Interviewer: The target is a TIGR03792 family protein from Actinomycetota: MVIEFLTFEVDPAERDEWLAEEERHWSRYLESRPGFAGKEMWVDDDDPGRVHAIIRWESQQAWDDVPRADVAAVDEAMGEWCREAAMRAFRVIRDC

The starting binder is an antibody Fv: VH: EVQLVQSGAEVKKPGSSVKVSCKASGGTLTAVIISWVRQAPGQGLEWMGAIFPIRGKTNYAQKFQGRVTITADESTSTAYMELSSLRSEDTAVYYCARRSASFYDFDYWGQGTLVTVSS VL: NFMLTQPHSVSESPGKTVTISCTRSSGGIGKGQVQWYQQRPGSAPTTVIYEYRHRASGVPDRFSGSIDSSSNSASLTISGLKTEDEADYYCQSLDFSTKYRVFGGGTKLTVL

Predicted structure:
Amino acid sequence: MVIEFLTFEVDPAERDEWLAEEERHWSRYLESRPGFAGKEMWVDDDDPGRVHAIIRWESQQAWDDVPRADVAAVDEAMGEWCREAAMRAFRVIRDC
Amino acid sequence: EVQLVQSGAEVKKPGSSVKVSCKASGGTLTAVIISWVRQAPGQGLEWMGAIFPIRGKTNYAQKFQGRVTITADESTSTAYMELSSLRSEDTAVYYCARRSASFYDFDYWGQGTLVTVSS
Amino acid sequence: NFMLTQPHSVSESPGKTVTISCTRSSGGIGKGQVQWYQQRPGSAPTTVIYEYRHRASGVPDRFSGSIDSSSNSASLTISGLKTEDEADYYCQSLDFSTKYRVFGGGTKLTVL
Repeated sequence: MVIEFLTFEVDPAERDEWLAEEERHWSRYLESRPGFAGKEMWVDDDDPGRVHAIIRWESQQAWDDVPRADVAAVDEAMGEWCREAAMRAFRVIRDC
Repeated sequence: EVQLVQSGAEVKKPGSSVKVSCKASGGTLTAVIISWVRQAPGQGLEWMGAIFPIRGKTNYAQKFQGRVTITADESTSTAYMELSSLRSEDTAVYYCARRSASFYDFDYWGQGTLVTVSS
Repeated sequence: NFMLTQPHSVSESPGKTVTISCTRSSGGIGKGQVQWYQQRPGSAPTTVIYEYRHRASGVPDRFSGSIDSSSNSASLTISGLKTEDEADYYCQSLDFSTKYRVFGGGTKLTVL
């Protein structure tokens, strides 16, 4: 199990609409990917412009197999709602 | 395929300004970040700053704060970099480079624009 | 704020293997995503490795990237060296706190 941990900085006034667009495009794309194992969206109530996406992959290979062209196409589909993220990767070593 | 085409070489006097253009052909600026990177003769690559055109957001390296202005015109798919108060040490090849919002590498580079600052 | 340090030059014979290091001065090497660019004389840089280890399209599999947390470094490894590999190589990473792009100083690879 590998975690793709994304951090977005979004305008708080636009956050809810951005979340709807992100679900329509990114979640719809990811749910059909081999080895996709779930996604959570986290907000910090004390920092409303910061949103995290926590994407679970069954393996590093499943994440690596996502075509770069597909990612670019989803970015383009987001259009004016496209936002950049900081990314970190984690390997799950304990699961309760 | 996307290509980034830059404006031609320029010779400038000290104290003047230069504005370099970078036009995307075969694509748009919709979901990409445009950076400007310079390279003085015989030297390494130096990141100057970037624009995310869809957000209108700029970020400038501290060394260039107050001298650099990066803009974009989405209707023409063109980014611009203006450097003011030119000095001889600003003589360099200036590159535009793009990345998509979801990746960190500069996947396309312009051909470079030589700016020579001489008296 | 961090720096990326590369050796100024490396050289090796055709058919051999070379490794170019990229050491991060502060913070973790794994926190910034490391890219490698090749630049031939008179040309713009091109991506050879992105996000630590992924080869860009058209890059031969004799090019590989890796990281080592204990030395806080990334490495570009080129096996089966060819004379066409003679170029300058730059590592690059992102400072997430400032969103600046940081380049290493560059390494001149000579293939003897």

How does it sit?

Designer: Mostly on its heavy-chain loops. Numbering sequentially along each chain, heavy Ser102 in CDR-H3 hydrogen-bonds to target Asp75, heavy Phe103 rests against target Arg68 and Val71, and heavy Asp105 and Asp107 form salt bridges with that arginine. CDR-H2 covers the target loop around Cys82. All structures and binding changes here come from a model's predictions, not from measurements.

Interviewer: What happens with heavy p.Arg55Glu + light p.Phe96Met?

Designer: Predicted affinity falls sharply. In the baseline, the best design so far, heavy Arg55 pairs with target Glu14 and light Phe96 touches target Ala86. A glutamate might repel Glu14, but the mutant cannot be placed reliably enough to tell.

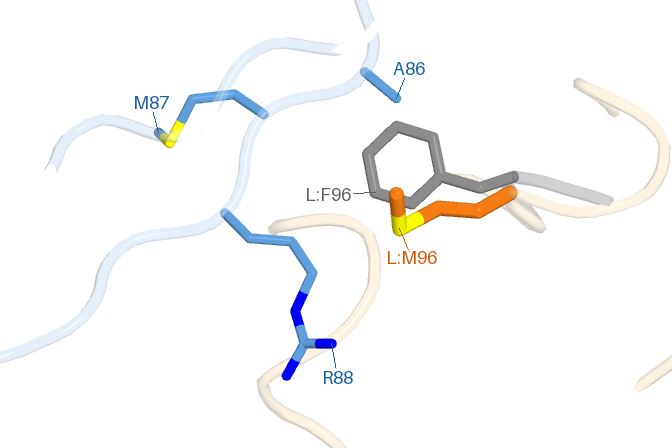
Light p.Phe96Met overlaid on the earlier pose near target Ala86, Met87 and Arg88, with the old side chain gray, the new orange and the target blue. Throughout, dashed lines are the polar contacts of just the one model drawn; the discussion ignores those that don't recur across predictions.

Interviewer: And heavy p.Ser102Phe + heavy p.Asp107Ser + light p.Tyr50Phe + light p.Phe96Ile?

Designer: That is expected to hurt badly. Heavy Phe102 reaches target Trp26, Val71 and Ala85 but gives up the hydrogen bonds to Asp75. Heavy Ser107 loses the salt bridge to target Arg68, which light Phe50 still touches, and light Ile96 leaves target Ala86. The added packing may not repay the polar losses.

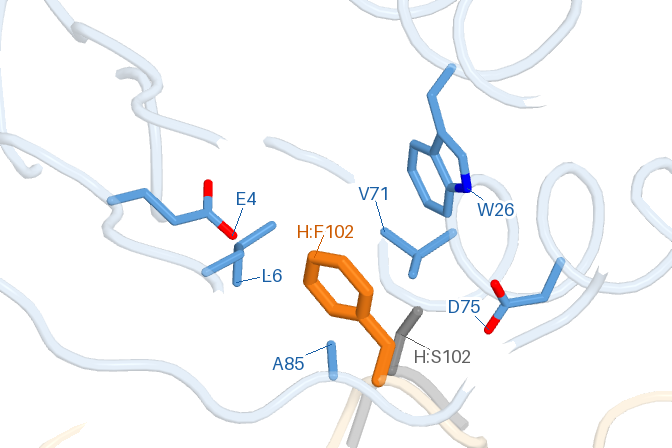
Heavy p.Ser102Phe near target Trp26, Val71 and Asp75.

Interviewer: What about heavy p.Phe103Leu + heavy p.Asp105Tyr + light p.Lys31Ile + light p.Arg101Asp?

Designer: Predicted affinity falls steeply. Both heavy mutations alter partners of target Arg68, while light Lys31 sits near target Arg88 and light Arg101 has no stable contact. The mutant's placement is too uncertain to explain the loss.

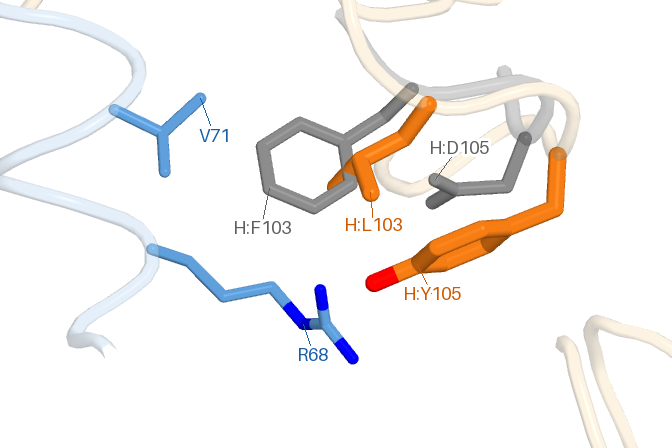
Heavy p.Phe103Leu + heavy p.Asp105Tyr beside target Arg68 and Val71.

Interviewer: How does heavy p.Thr30Leu + heavy p.Ser100Arg + heavy p.Ser102Met + light p.His54Lys fare?

Designer: It is expected to hurt, despite new contacts. Heavy Leu30 meets target Gly79 and Glu80, heavy Arg100 pairs with target Glu76, and light Lys54 touches target Asp64. Heavy Met102 trades its hydrogen bonds to target Asp75 for packing, a possible cause.

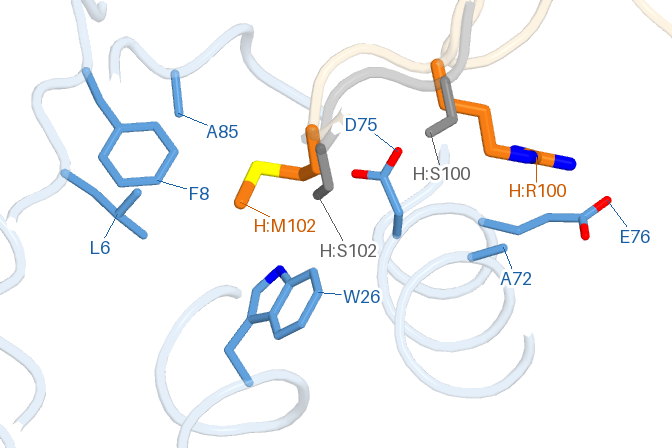
Heavy p.Ser102Met + heavy p.Ser100Arg near target Trp26, Asp75 and Glu76.

Interviewer: And heavy p.Ile54Leu + heavy p.Ser102Arg + heavy p.Asp105Gln + light p.His54Tyr?

Designer: Predicted affinity falls a long way. Heavy Arg102 replaces serine's hydrogen bonds with a salt bridge to target Asp75, while heavy Gln105 loses the bridge to target Arg68. Heavy Leu54 shifts toward target Cys82, and light Tyr54 hydrogen-bonds to target Asp64. No single mutation can be blamed.

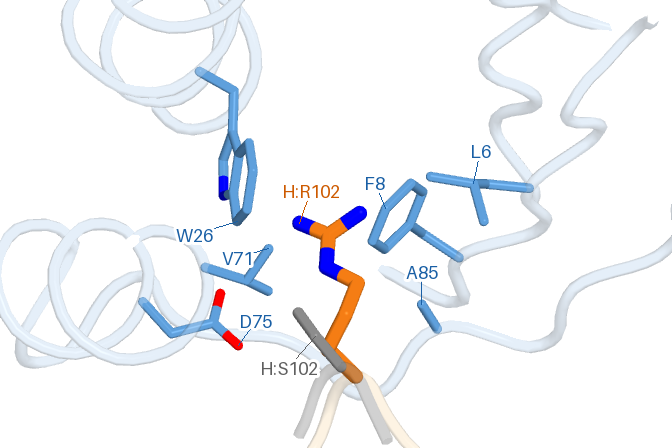
Heavy p.Ser102Arg among target Phe8, Trp26, Val71 and Asp75.

Interviewer: What does light p.Ile29Asp + light p.Phe96Met do?

Designer: Predicted affinity rises, and this becomes the baseline. In CDR-L1, light Asp29 forms a salt bridge with target Arg88, where isoleucine has no lasting contact. Light Met96 only grazes target Ala86. The new charge pair is a plausible reason, though the mutations come together and CDR-H3 hydrogen bonds also rearrange.

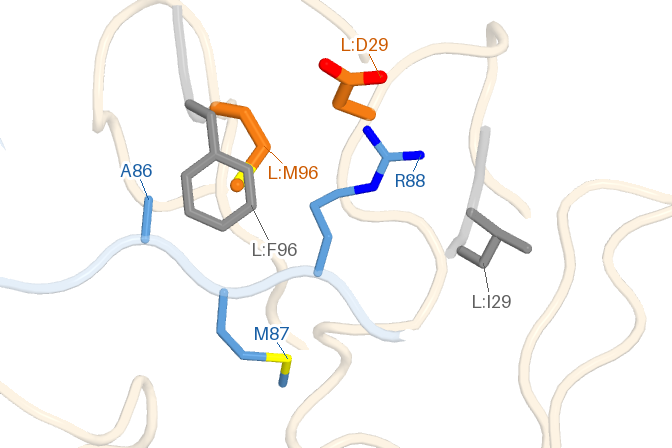
Light p.Ile29Asp + light p.Phe96Met near target Ala86, Met87 and Arg88.

Interviewer: And heavy p.Asp105Tyr alone?

Designer: It is expected to hurt. The salt bridge to target Arg68 gives way to a glancing contact. Either the lost charge or the bulky ring could be responsible.

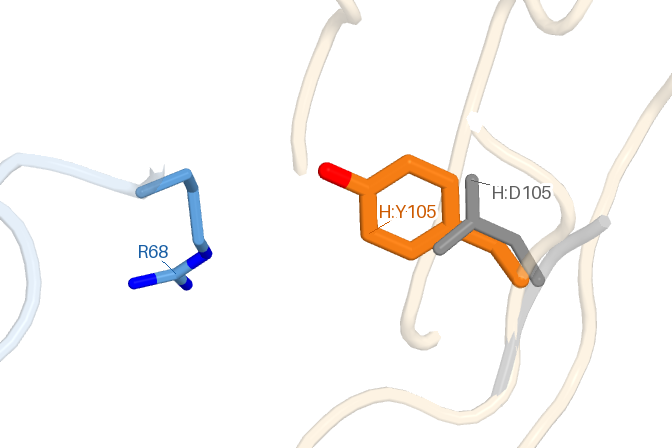
Heavy p.Asp105Tyr beside target Arg68.

Interviewer: What about heavy p.Ser100Tyr?

Designer: This is expected to help, and it joins the baseline. Serine scarcely reaches target Asp75, whereas tyrosine lies along Ala72, Asp75 and Glu76 of the target helix and hydrogen-bonds to Glu76. A broad ring with a polar tip seems to suit this partly acidic surface.

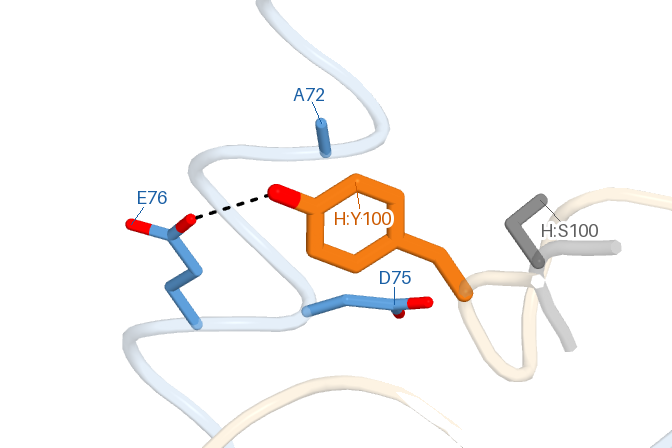
Heavy p.Ser100Tyr with target Ala72, Asp75 and Glu76.

Interviewer: And light p.Gly32Leu + light p.Met96Phe?

Designer: Predicted affinity is about level, so neither is kept. Light Met96 now lies against target Phe8, Glu9 and Ala86, and phenylalanine covers a similar patch. Light Leu32 loses glycine's faint contact with target Met87 and finds no other partner.

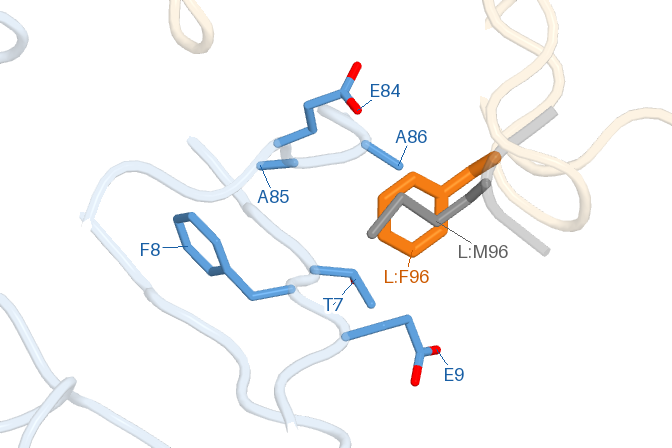
Light p.Met96Phe near target Thr7, Phe8, Glu9 and Ala86.

Interviewer: How does heavy p.Tyr100Arg compare?

Designer: Predicted affinity falls. Arginine still touches target Ala72 and forms a salt bridge with Glu76, but no longer covers Asp75. Complementary charge apparently cannot replace the ring's fit.

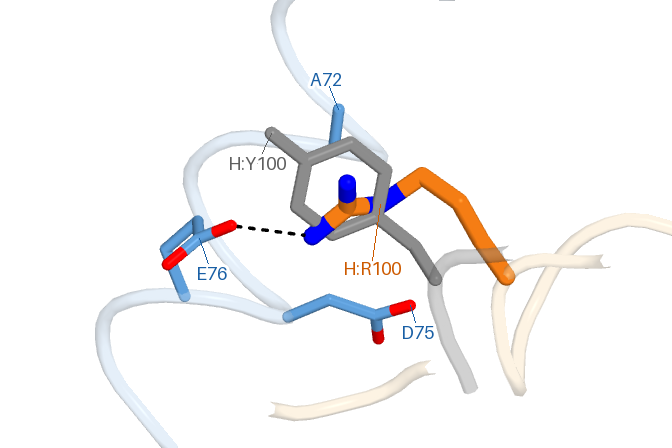
Heavy p.Tyr100Arg beside target Ala72, Asp75 and Glu76.

Interviewer: And heavy p.Ala101Gln?

Designer: Predicted affinity hardly moves, and alanine stays. Glutamine keeps the backbone hydrogen bond to target Asp75 and adds bonds to the backbone of target Cys82 and Glu84. Heavy Phe52 loses its contact with target Cys82, perhaps offsetting the gain.

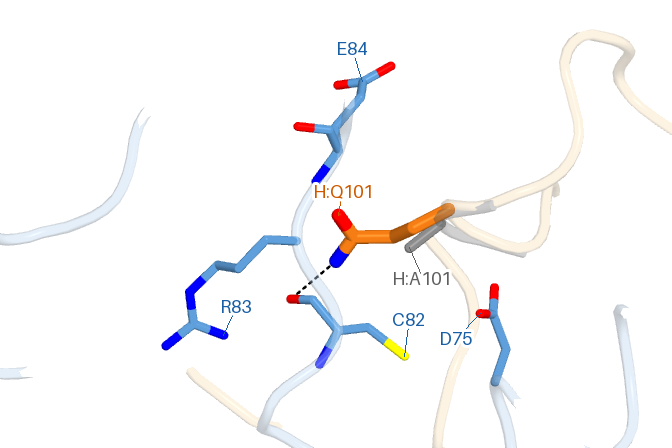
Heavy p.Ala101Gln among target Asp75, Cys82, Arg83 and Glu84.

Interviewer: What about light p.Arg53Lys?

Designer: It is expected to make little difference, so the baseline stands. Both residues form a salt bridge from CDR-L2 to target Asp64, suggesting that either positive side chain serves.

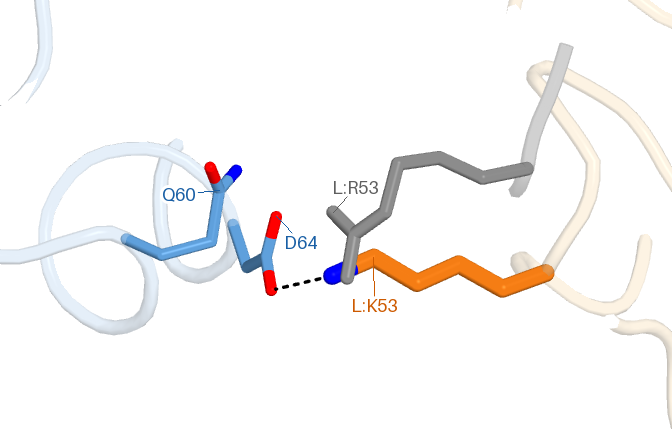
Light p.Arg53Lys near target Gln60 and Asp64.

Interviewer: And heavy p.Arg99Lys + heavy p.Ser102Arg + light p.Tyr52Phe + light p.Arg53Lys?

Designer: Together they are expected to hurt. Heavy Lys99 keeps the bridge to target Glu84. Heavy Arg102 retains the backbone bond to target Asp75 but lacks serine's side-chain bond. Light Phe52 leaves target Met87, and light Lys53 here loses the bridge to target Asp64. Any of these losses could contribute.

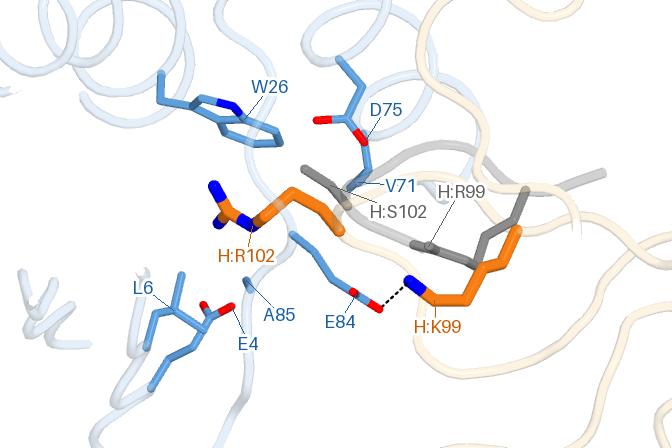
Heavy p.Ser102Arg + heavy p.Arg99Lys near target Trp26, Asp75 and Glu84.

Interviewer: What comes of heavy p.Ala101Tyr + heavy p.Phe103Pro?

Designer: A large fall in predicted affinity. Heavy Tyr101 spreads over target Cys82 to Glu84, but heavy Pro103 loses phenylalanine's hold on target Arg68, Val71 and Ala72. Proline may also distort the loop, since heavy Tyr104 leaves target Met87.

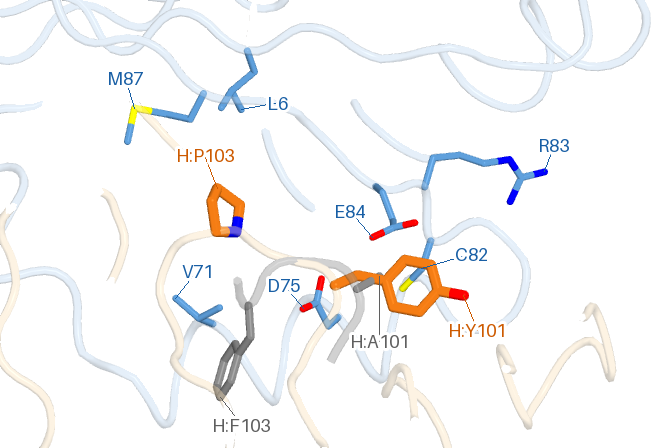
Heavy p.Ala101Tyr + heavy p.Phe103Pro with target Val71, Asp75, Cys82 and Met87.

Interviewer: And heavy p.Phe103Glu?

Designer: It is expected to hurt greatly. Glutamate pairs with target Arg68 and still touches Val71, but loses Ala72. This spot seems to need nonpolar packing more than an opposite charge.

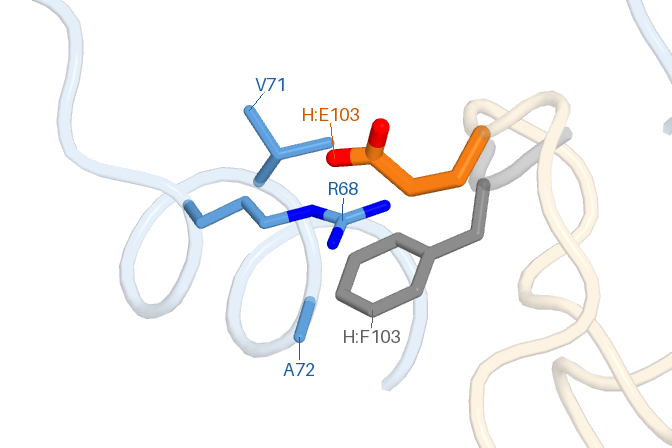
Heavy p.Phe103Glu beside target Arg68, Val71 and Ala72.

Interviewer: What about heavy p.Tyr100Pro?

Designer: Predicted affinity falls. Proline offers neither tyrosine's packing along the target helix nor its hydrogen bond to target Glu76, which again points to the value of those contacts.

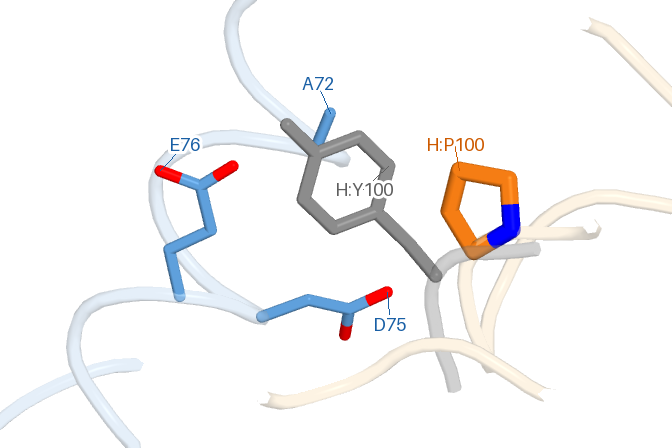
Heavy p.Tyr100Pro near target Ala72, Asp75 and Glu76.

Interviewer: And heavy p.Phe103Leu + heavy p.Asp105Gly + light p.Met96Phe + light p.Arg101Ala?

Designer: Predicted affinity rises, making this the baseline. Heavy Leu103 preserves the packing against target Arg68, Val71 and Ala72, and light Phe96 settles on target Ala86 and Met87. Heavy Gly105 and light Ala101 give up salt bridges to target Arg68 and Glu84, respectively. The binder shifts, bringing heavy Phe52 onto target Arg83 and Glu84, and light Lys31 onto target Ala89. Smaller side chains may permit a better fit, but the contacts alone do not explain the gain.

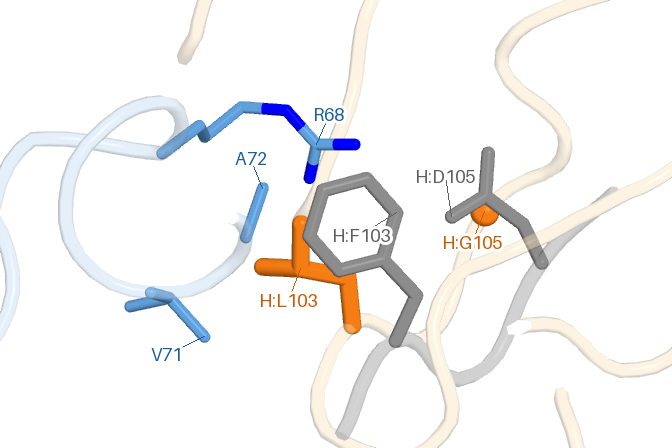
Heavy p.Phe103Leu + heavy p.Asp105Gly with target Arg68, Val71 and Ala72.

Interviewer: Which design is best overall?

Designer: That mutant: VH: EVQLVQSGAEVKKPGSSVKVSCKASGGTLTAVIISWVRQAPGQGLEWMGAIFPIRGKTNYAQKFQGRVTITADESTSTAYMELSSLRSEDTAVYYCARRYASLYGFDYWGQGTLVTVSS VL: NFMLTQPHSVSESPGKTVTISCTRSSGGDGKGQVQWYQQRPGSAPTTVIYEYRHRASGVPDRFSGSIDSSSNSASLTISGLKTEDEADYYCQSLDFSTKYAVFGGGTKLTVL

It carries heavy p.Ser100Tyr + heavy p.Phe103Leu + heavy p.Asp105Gly + light p.Ile29Asp + light p.Arg101Ala, with light Phe96 restored. Its predicted affinity is far above the starting design's, and its interface is modelled with confidence.

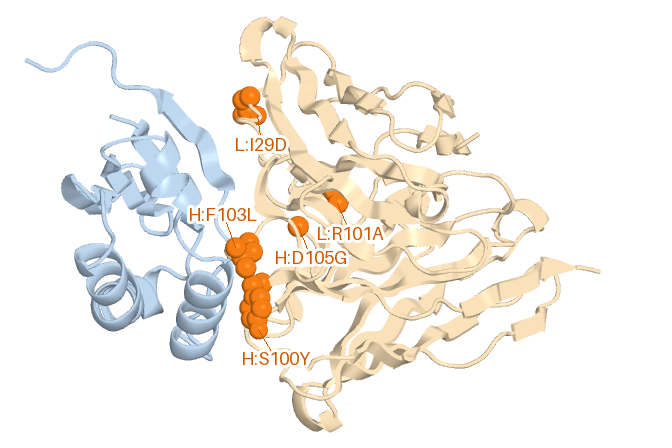
The final complex, with the target pale blue, the binder pale orange and side chains that differ from the start as orange spheres.

Interviewer: So what does this target want from a binder?

Designer: The predictions favor a CDR-H3 fitted to the target helix from Arg68 to Glu76. That means tyrosine at heavy 100 to pack and hydrogen-bond, serine at heavy 102 to bond with target Asp75, and a hydrophobic leucine or phenylalanine at heavy 103.

Around that core, the favored design sets heavy Phe52 against target Cys82 to Glu84, and heavy Tyr104 and light Phe96 against target Met87. Positive residues at heavy 55, heavy 99 and light 53 meet target Glu14, Glu84 and Asp64, respectively. Aspartate at light 29 may help, though its bridge to target Arg88 is not among the final contacts.

The predictions argue against glutamate at heavy 103, arginine or proline at heavy 100, and tyrosine at heavy 105, where glycine can be accommodated. Proline at heavy 103 and large residues at heavy 102 also look unfavorable, though they appear only alongside other mutations. At heavy 100 and 103, a new salt bridge is not expected to make up for lost packing.